User: The target is bacterial ribosome-binding factor A.

Target sequence: MFNRSEKVAEAIHELVSGLIVKGMKDPRIGFITITGVKVTDDIRQATIYYTVMGDDEARVSTARGLASATGFLRREIGKQLRLKFAPELHFKYDQSIEYGNRIDQLLKEIETEKGSDD

Starting nanobody sequence: EVQLVESGGGLVQPGGSLTLSCAASGFTVSSYNMAWYRQAPGKKRELVAGILSAGGTYYMDSVKGRFTISRDNAKNSVYLQMNSLRAEDTAVYYCATVLITRPGGFPHDVFVLWGQGTLVTVSS

The two are predicted to dock like this:
Amino acid sequence: MFNRSEKVAEAIHELVSGLIVKGMKDPRIGFITITGVKVTDDIRQATIYYTVMGDDEARVSTARGLASATGFLRREIGKQLRLKFAPELHFKYDQSIEYGNRIDQLLKEIETEKGSDD
Amino acid sequence: EVQLVESGGGLVQPGGSLTLSCAASGFTVSSYNMAWYRQAPGKKRELVAGILSAGGTYYMDSVKGRFTISRDNAKNSVYLQMNSLRAEDTAVYYCATVLITRPGGFPHDVFVLWGQGTLVTVSS
């Protein structure tokens, strides 16, 4: 489908991933991966999903760093994507990462127990 | 089918050096952020070093200047060069990455892939 908001979401995903990798120097931002972006149909709001490799302290610290960087990232998005309006950015921790980790752990436990009975 | 296998752990004296290797299969390491973690007995697992897909690196404060993460794309492997080892570096070291398998309409279908770990013991 040629939904314009979906195309903008893909562009934001690539741009933000690059900006965080290449240029972000805020020590509060941990080892982050952008896992997805959703943009509203009117292209006024973008939700940027992310995960952090690290513990809960790294997650909290990263959220604070991203909050501080939101204005800079919004400006770069509007500028580099040449949007009439840069969308408001909402960073959201990707809850599915915890689900995927749990499933992987359960599968490993099943393999370890395969030689047993049940 | 996707897998990370660490190797290179062992017993080493304080001040010594050791190189850990992480061989990946089922995906290309240069396309993902790759990390080394460690877990000492009774401690939480902690991020030691990382290398971003674009090449930037991260190190925890206590290992800066002593550890170097690197990547060999031809061997599809990541390395952790550990120099000036101390007793506090004793831990099981794990290689890890975040894989995105299905980016559908909801930003899920991601998981952390872990290796099984390699033990590093630093003792006098």

All structures and outcomes here are computed predictions, not lab measurements.

Round 1 changes the binder's V to S at position 98 and F to Y at position 111. What happens?

Advisor: In CDR3, V98 rests against target T51, M53 and I97, while F111 grazes I97. The pair is predicted to impair binding, and no reliable pose emerges. Serine may be too small and polar for that largely nonpolar patch, though neither replacement is isolated.

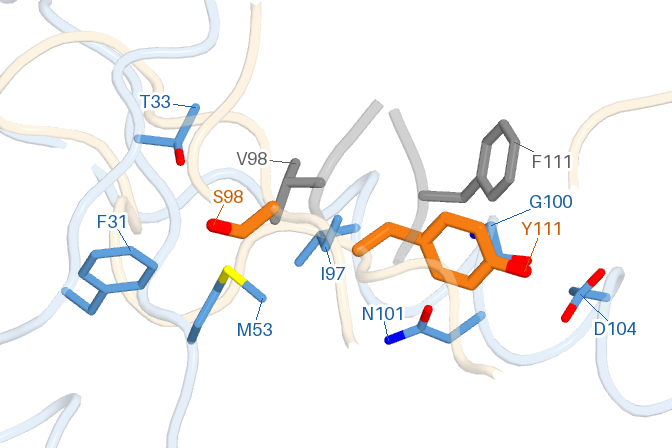
V to S at 98 and F to Y at 111, overlaid on the earlier pose near target M53 and I97, with old side chains gray, new ones orange and target residues blue. Only one of the repeated predictions is pictured each time, with dashes for its possible hydrogen bonds; the text counts only contacts that most of the models share.

User: Round 2 is G to W at position 105. How does it fare?

Advisor: This CDR3 glycine has no consistent target contact. Predicted binding is essentially unchanged, so the start remains the running best. Tryptophan finds no steady partner either, probably explaining the tie, although binder F106 now meets target K38.

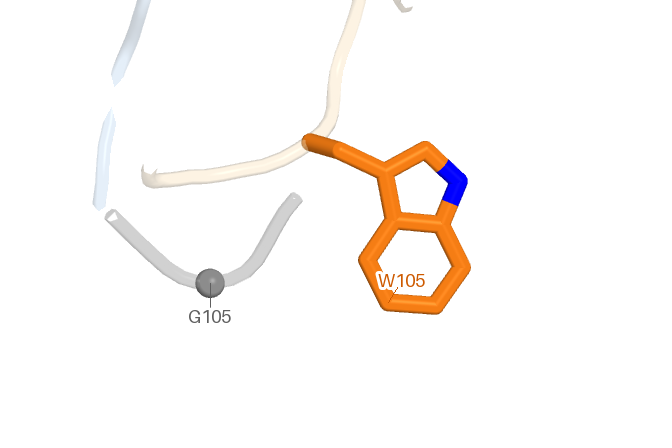
G to W at 105, with the old binder overlaid on the new pose and no target residue close enough to draw.

User: And round 3, L to N at position 52?

Advisor: L52, in CDR2, lies against target F31. The variant ranks far higher and becomes the running best. Asparagine touches both V21 and F31, and the pose shifts. Binder L47 gains target M53 and G54, while binder V98 leaves T51 and M53, and V112 leaves I97. The repositioning may help, but the contacts alone don't explain so large a gain.

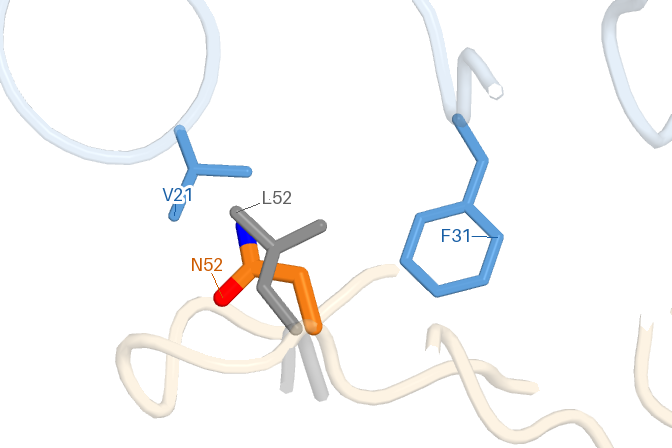
L to N at 52, beside target V21 and F31.

User: Round 4 combines V to K at position 98, I to L at position 100 and V to A at position 110. What follows?

Advisor: In the running best, these CDR3 residues touch the target at T33 and Y99 (V98), H13 (I100), and T35 and I97 (V110). The predicted effect is strongly negative, with no dependable pose. Burying a charge and shrinking a nonpolar side chain could both contribute.

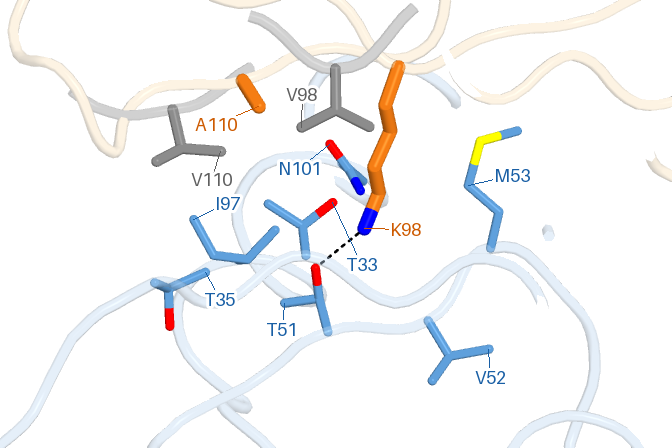
V to K at 98 and V to A at 110, near target T33, T35 and I97.

User: What about round 5: N to Y at position 52, G to T at position 56 and V to M at position 112?

Advisor: N52 meets target V21 and F31, G56 has no steady partner, and V112 meets target Y99. This is a better predicted binder, and all three replacements carry forward.

In a shifted pose, Y52 adds target I32 and hydrogen bonds to the G30 and I32 backbone. T56 reaches V21, while M112 contacts M53, I97 and N101. Binder Y37 also bonds to the backbone of target G54. Larger side chains plausibly fill the interface better, but none can be credited alone.

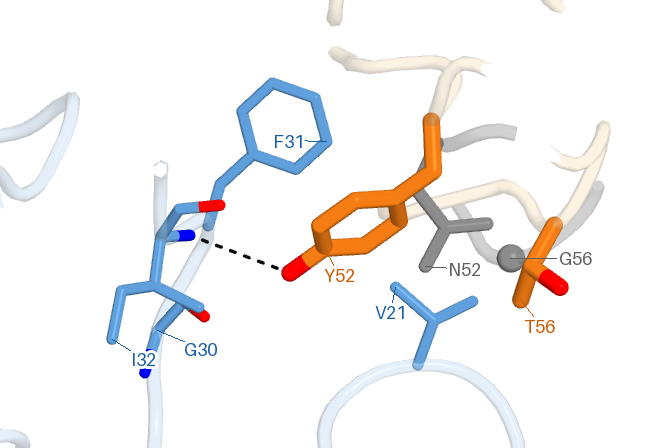
N to Y at 52 and G to T at 56, with target V21, G30, F31 and I32.

User: Round 6 makes G to K at position 50 and T to L at position 97. What is predicted?

Advisor: G50 only brushes target F31, as T97 does target M53. The variant ranks far lower and cannot be placed with confidence. There may be too little room for the larger side chains.

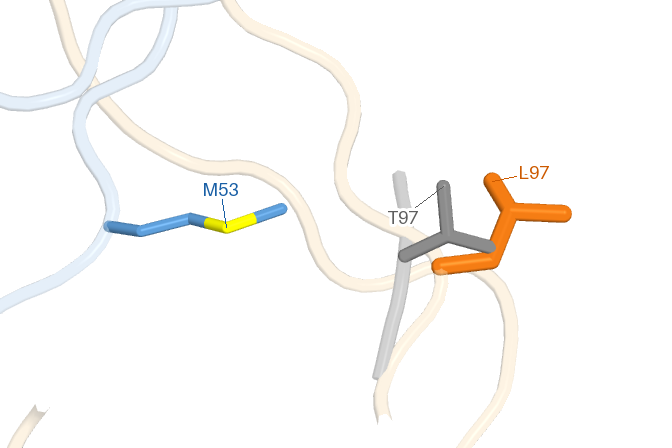
T to L at 97, overlaid on the earlier pose near target M53.

User: How about I to L at position 51, in round 7?

Advisor: I51, in CDR2, has only marginal contact with target F31. The ranking hardly moves, so isoleucine stays. Leucine is just as peripheral, which probably makes this conservative replacement easy to tolerate.

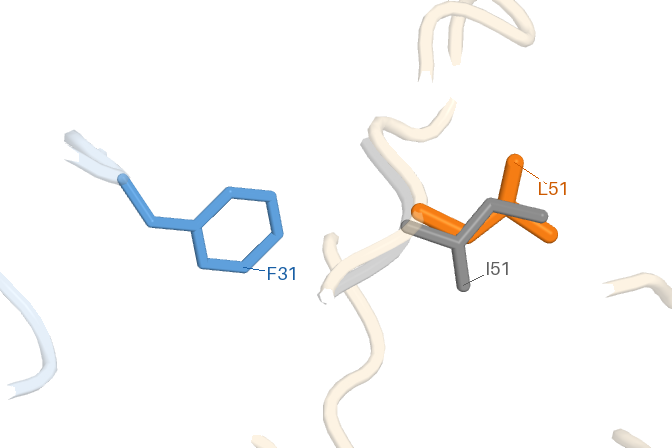
I to L at 51, near target F31.

User: Round 8 brings A to R at position 35, I to P at position 51 and F to Y at position 111. The result?

Advisor: A35 sits against target M53, I51 skims F31, and F111 touches target G100. The variant is predicted to bind much more weakly, and its placement is uncertain. Arginine could crowd the methionine and proline could distort the binder's backbone, but their effects can't be separated.

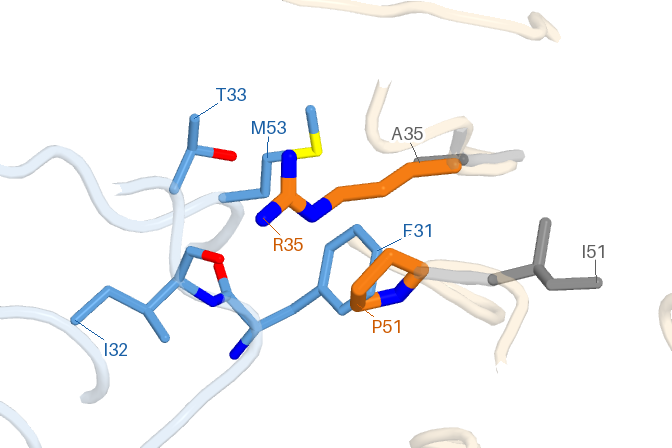
A to R at 35 and I to P at 51, overlaid on the earlier pose near target F31 and M53.

User: What does round 9, V to H at position 110, do?

Advisor: V110 nestles against target T35 and I97. The predicted effect is negative. Histidine keeps those contacts and adds hydrogen bonds to target D94 and S96, but the pose moves. Binder A35 loses M53, Y37 loses its bond to G54, and Y52 no longer rests on I32. Those losses apparently outweigh the new bonds.

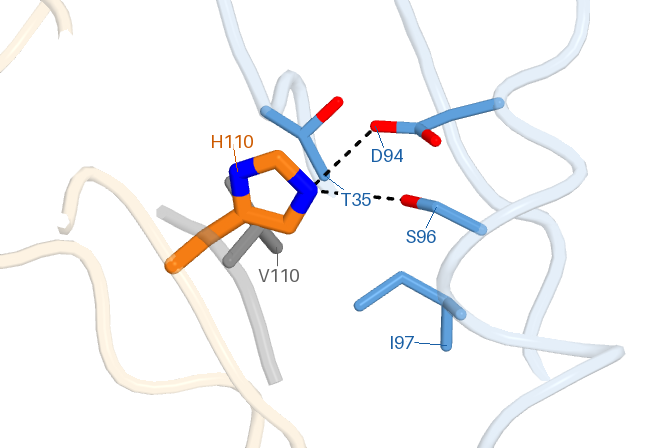
V to H at 110, with the old binder overlaid on the new pose near target T35, D94, S96 and I97.

User: Round 10 pairs Y to W at position 52 with I to Y at position 100. How does it compare?

Advisor: Y52 covers target V21, F31 and I32, bonding to the G30 and I32 backbone, while I100 touches T35. The pair ranks about level and is not kept. W52 retains V21, F31 and the I32 bond, Y100 meets target H13, and binder F106 loses target G36 and V37. Another large aromatic hydrogen bond donor seems acceptable at 52.

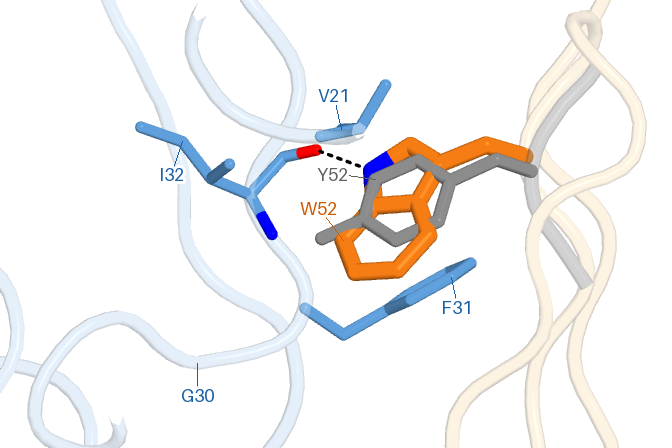
Y to W at 52, beside target V21, G30, F31 and I32.

User: And round 11, with G to I at position 50, Y to I at position 58 and H to A at position 108?

Advisor: G50 grazes target F31, Y58 lies over G30 and F31, and H108 hydrogen bonds to target D94 and the T35 backbone. The set is predicted to impair binding severely. I50 presses against F31, but I58 disengages and A108 scarcely reaches the target. The pose shifts, and binder N33 loses its bonds to target I32 and T33. Lost hydrogen bonds and crowding at 50 are both plausible causes.

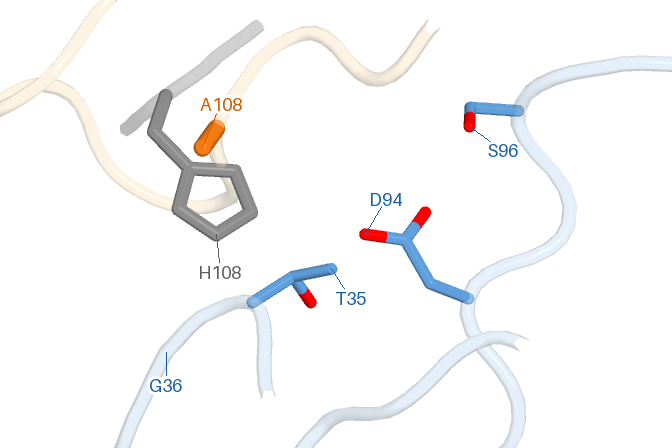
H to A at 108, near target T35 and D94.

User: Round 12 has Y to H at position 52, Y to A at position 58 and F to V at position 106. Where does it rank?

Advisor: The tyrosines together cover target V21 and G30 through I32, while F106 spans target G36, V37, K38 and Y49. It ranks far lower. In an altered pose, H52 lacks the backbone bonds, A58 keeps only F31, and V106 has no lasting contact. Shrinking these aromatics together probably removes too much of the interface.

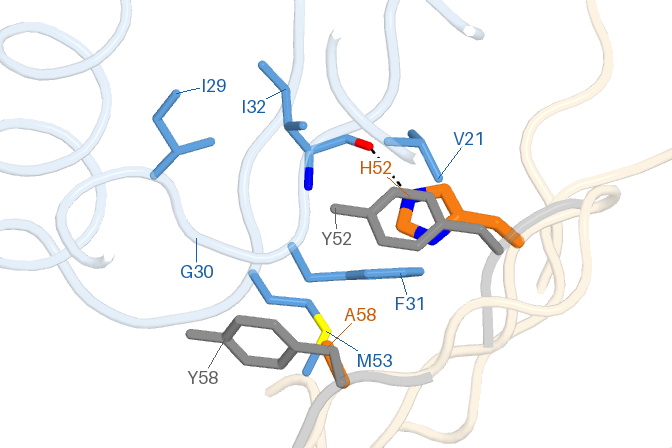
Y to H at 52 and Y to A at 58, near target V21, G30, F31 and I32.

User: What comes of round 13, A to D at position 54 and Y to H at position 58?

Advisor: In CDR2, A54 just skims target V21, and Y58 rests on G30 and F31. The variant is predicted to bind more tightly and becomes the running best. D54 forms a salt bridge with K22 on a target helix, while H58 preserves the tyrosine's contacts. The charge pairing is the likelier cause, though it isn't tested alone.

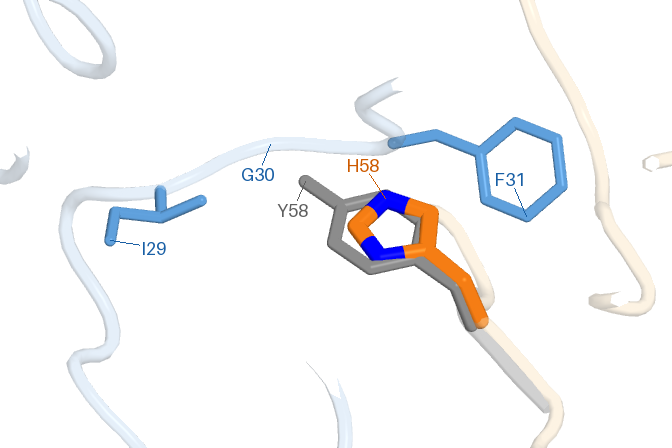
Y to H at 58, beside target I29, G30 and F31.

User: Round 14 is I to Y at position 51 with D to E at position 54. What happens?

Advisor: I51 brushes target F31, and D54 pairs with target K22. The predicted effect is neutral, leaving the running best in place. Y51 stays peripheral, and E54 keeps the salt bridge while touching V21, suggesting that either acidic side chain serves.

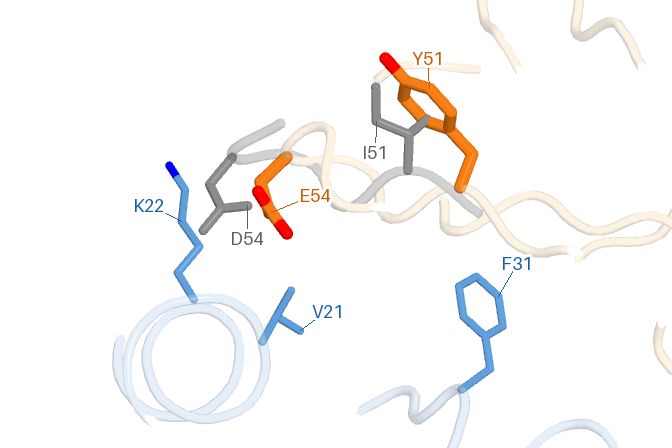
I to Y at 51 and D to E at 54, near target V21, K22 and F31.

User: How about round 15: Y to D at position 52, I to R at position 100 and P to I at position 107?

Advisor: Y52 engages target V21 and G30 through I32, I100 touches T35, and P107 has no regular partner. This is a far poorer predicted binder. R100 gains a salt bridge with target E10 and a hydrogen bond to H13, and I107 reaches K38 and Y49. However, D52 hardly meets the target, the pose shifts, and binder Y37 and T56 lose contacts. The additions seemingly cannot offset those losses.

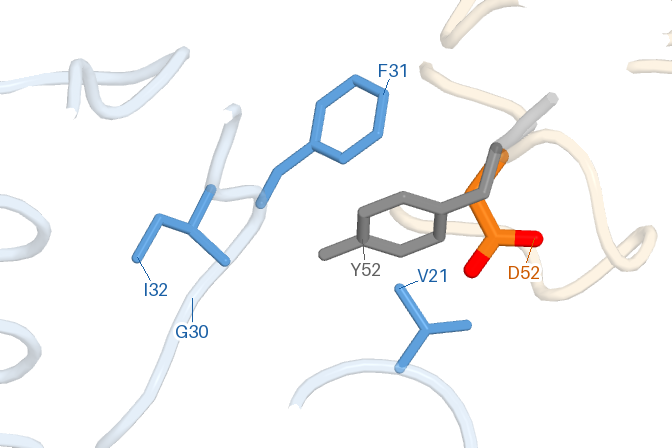
Y to D at 52, near target V21, G30, F31 and I32.

User: Which design is best overall, and what does this target want?

Advisor: The round 13 design ranks highest, far above the start, and carries Y52, D54, T56, H58 and M112.

Its sequence: EVQLVESGGGLVQPGGSLTLSCAASGFTVSSYNMAWYRQAPGKKRELVAGIYSDGTTHYMDSVKGRFTISRDNAKNSVYLQMNSLRAEDTAVYYCATVLITRPGGFPHDVFMLWGQGTLVTVSS

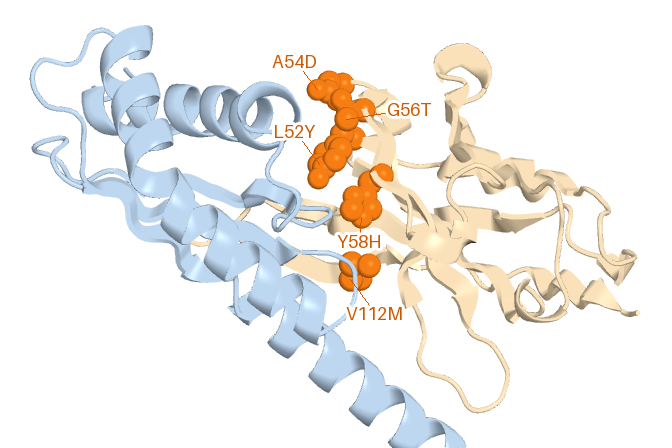
The final complex, with the target pale blue, the binder pale orange and side chains differing from the start as orange spheres.

The predictions favor a CDR2 that covers target V21 and G30 through I32, with a large aromatic hydrogen bond donor at 52, threonine at 56 and a ring at 58. An acidic residue at 54 complements target K22.

They also favor enclosing target M53 with binder A35, Y37, L47, V98 and M112, and placing compact, nonpolar V110 against target T35 and I97. Binder N33 and H108 hydrogen bond along the target strand from I32 to T35, while binder F106 lies against K38.

They disfavor histidine at 110, where new hydrogen bonds come at the cost of existing contacts. On evidence from combined replacements only, they also argue against long positive side chains at 35 or 98, serine at 98, bulk at 50, aspartate at 52, and stripping the rings from 58, 106 and 108.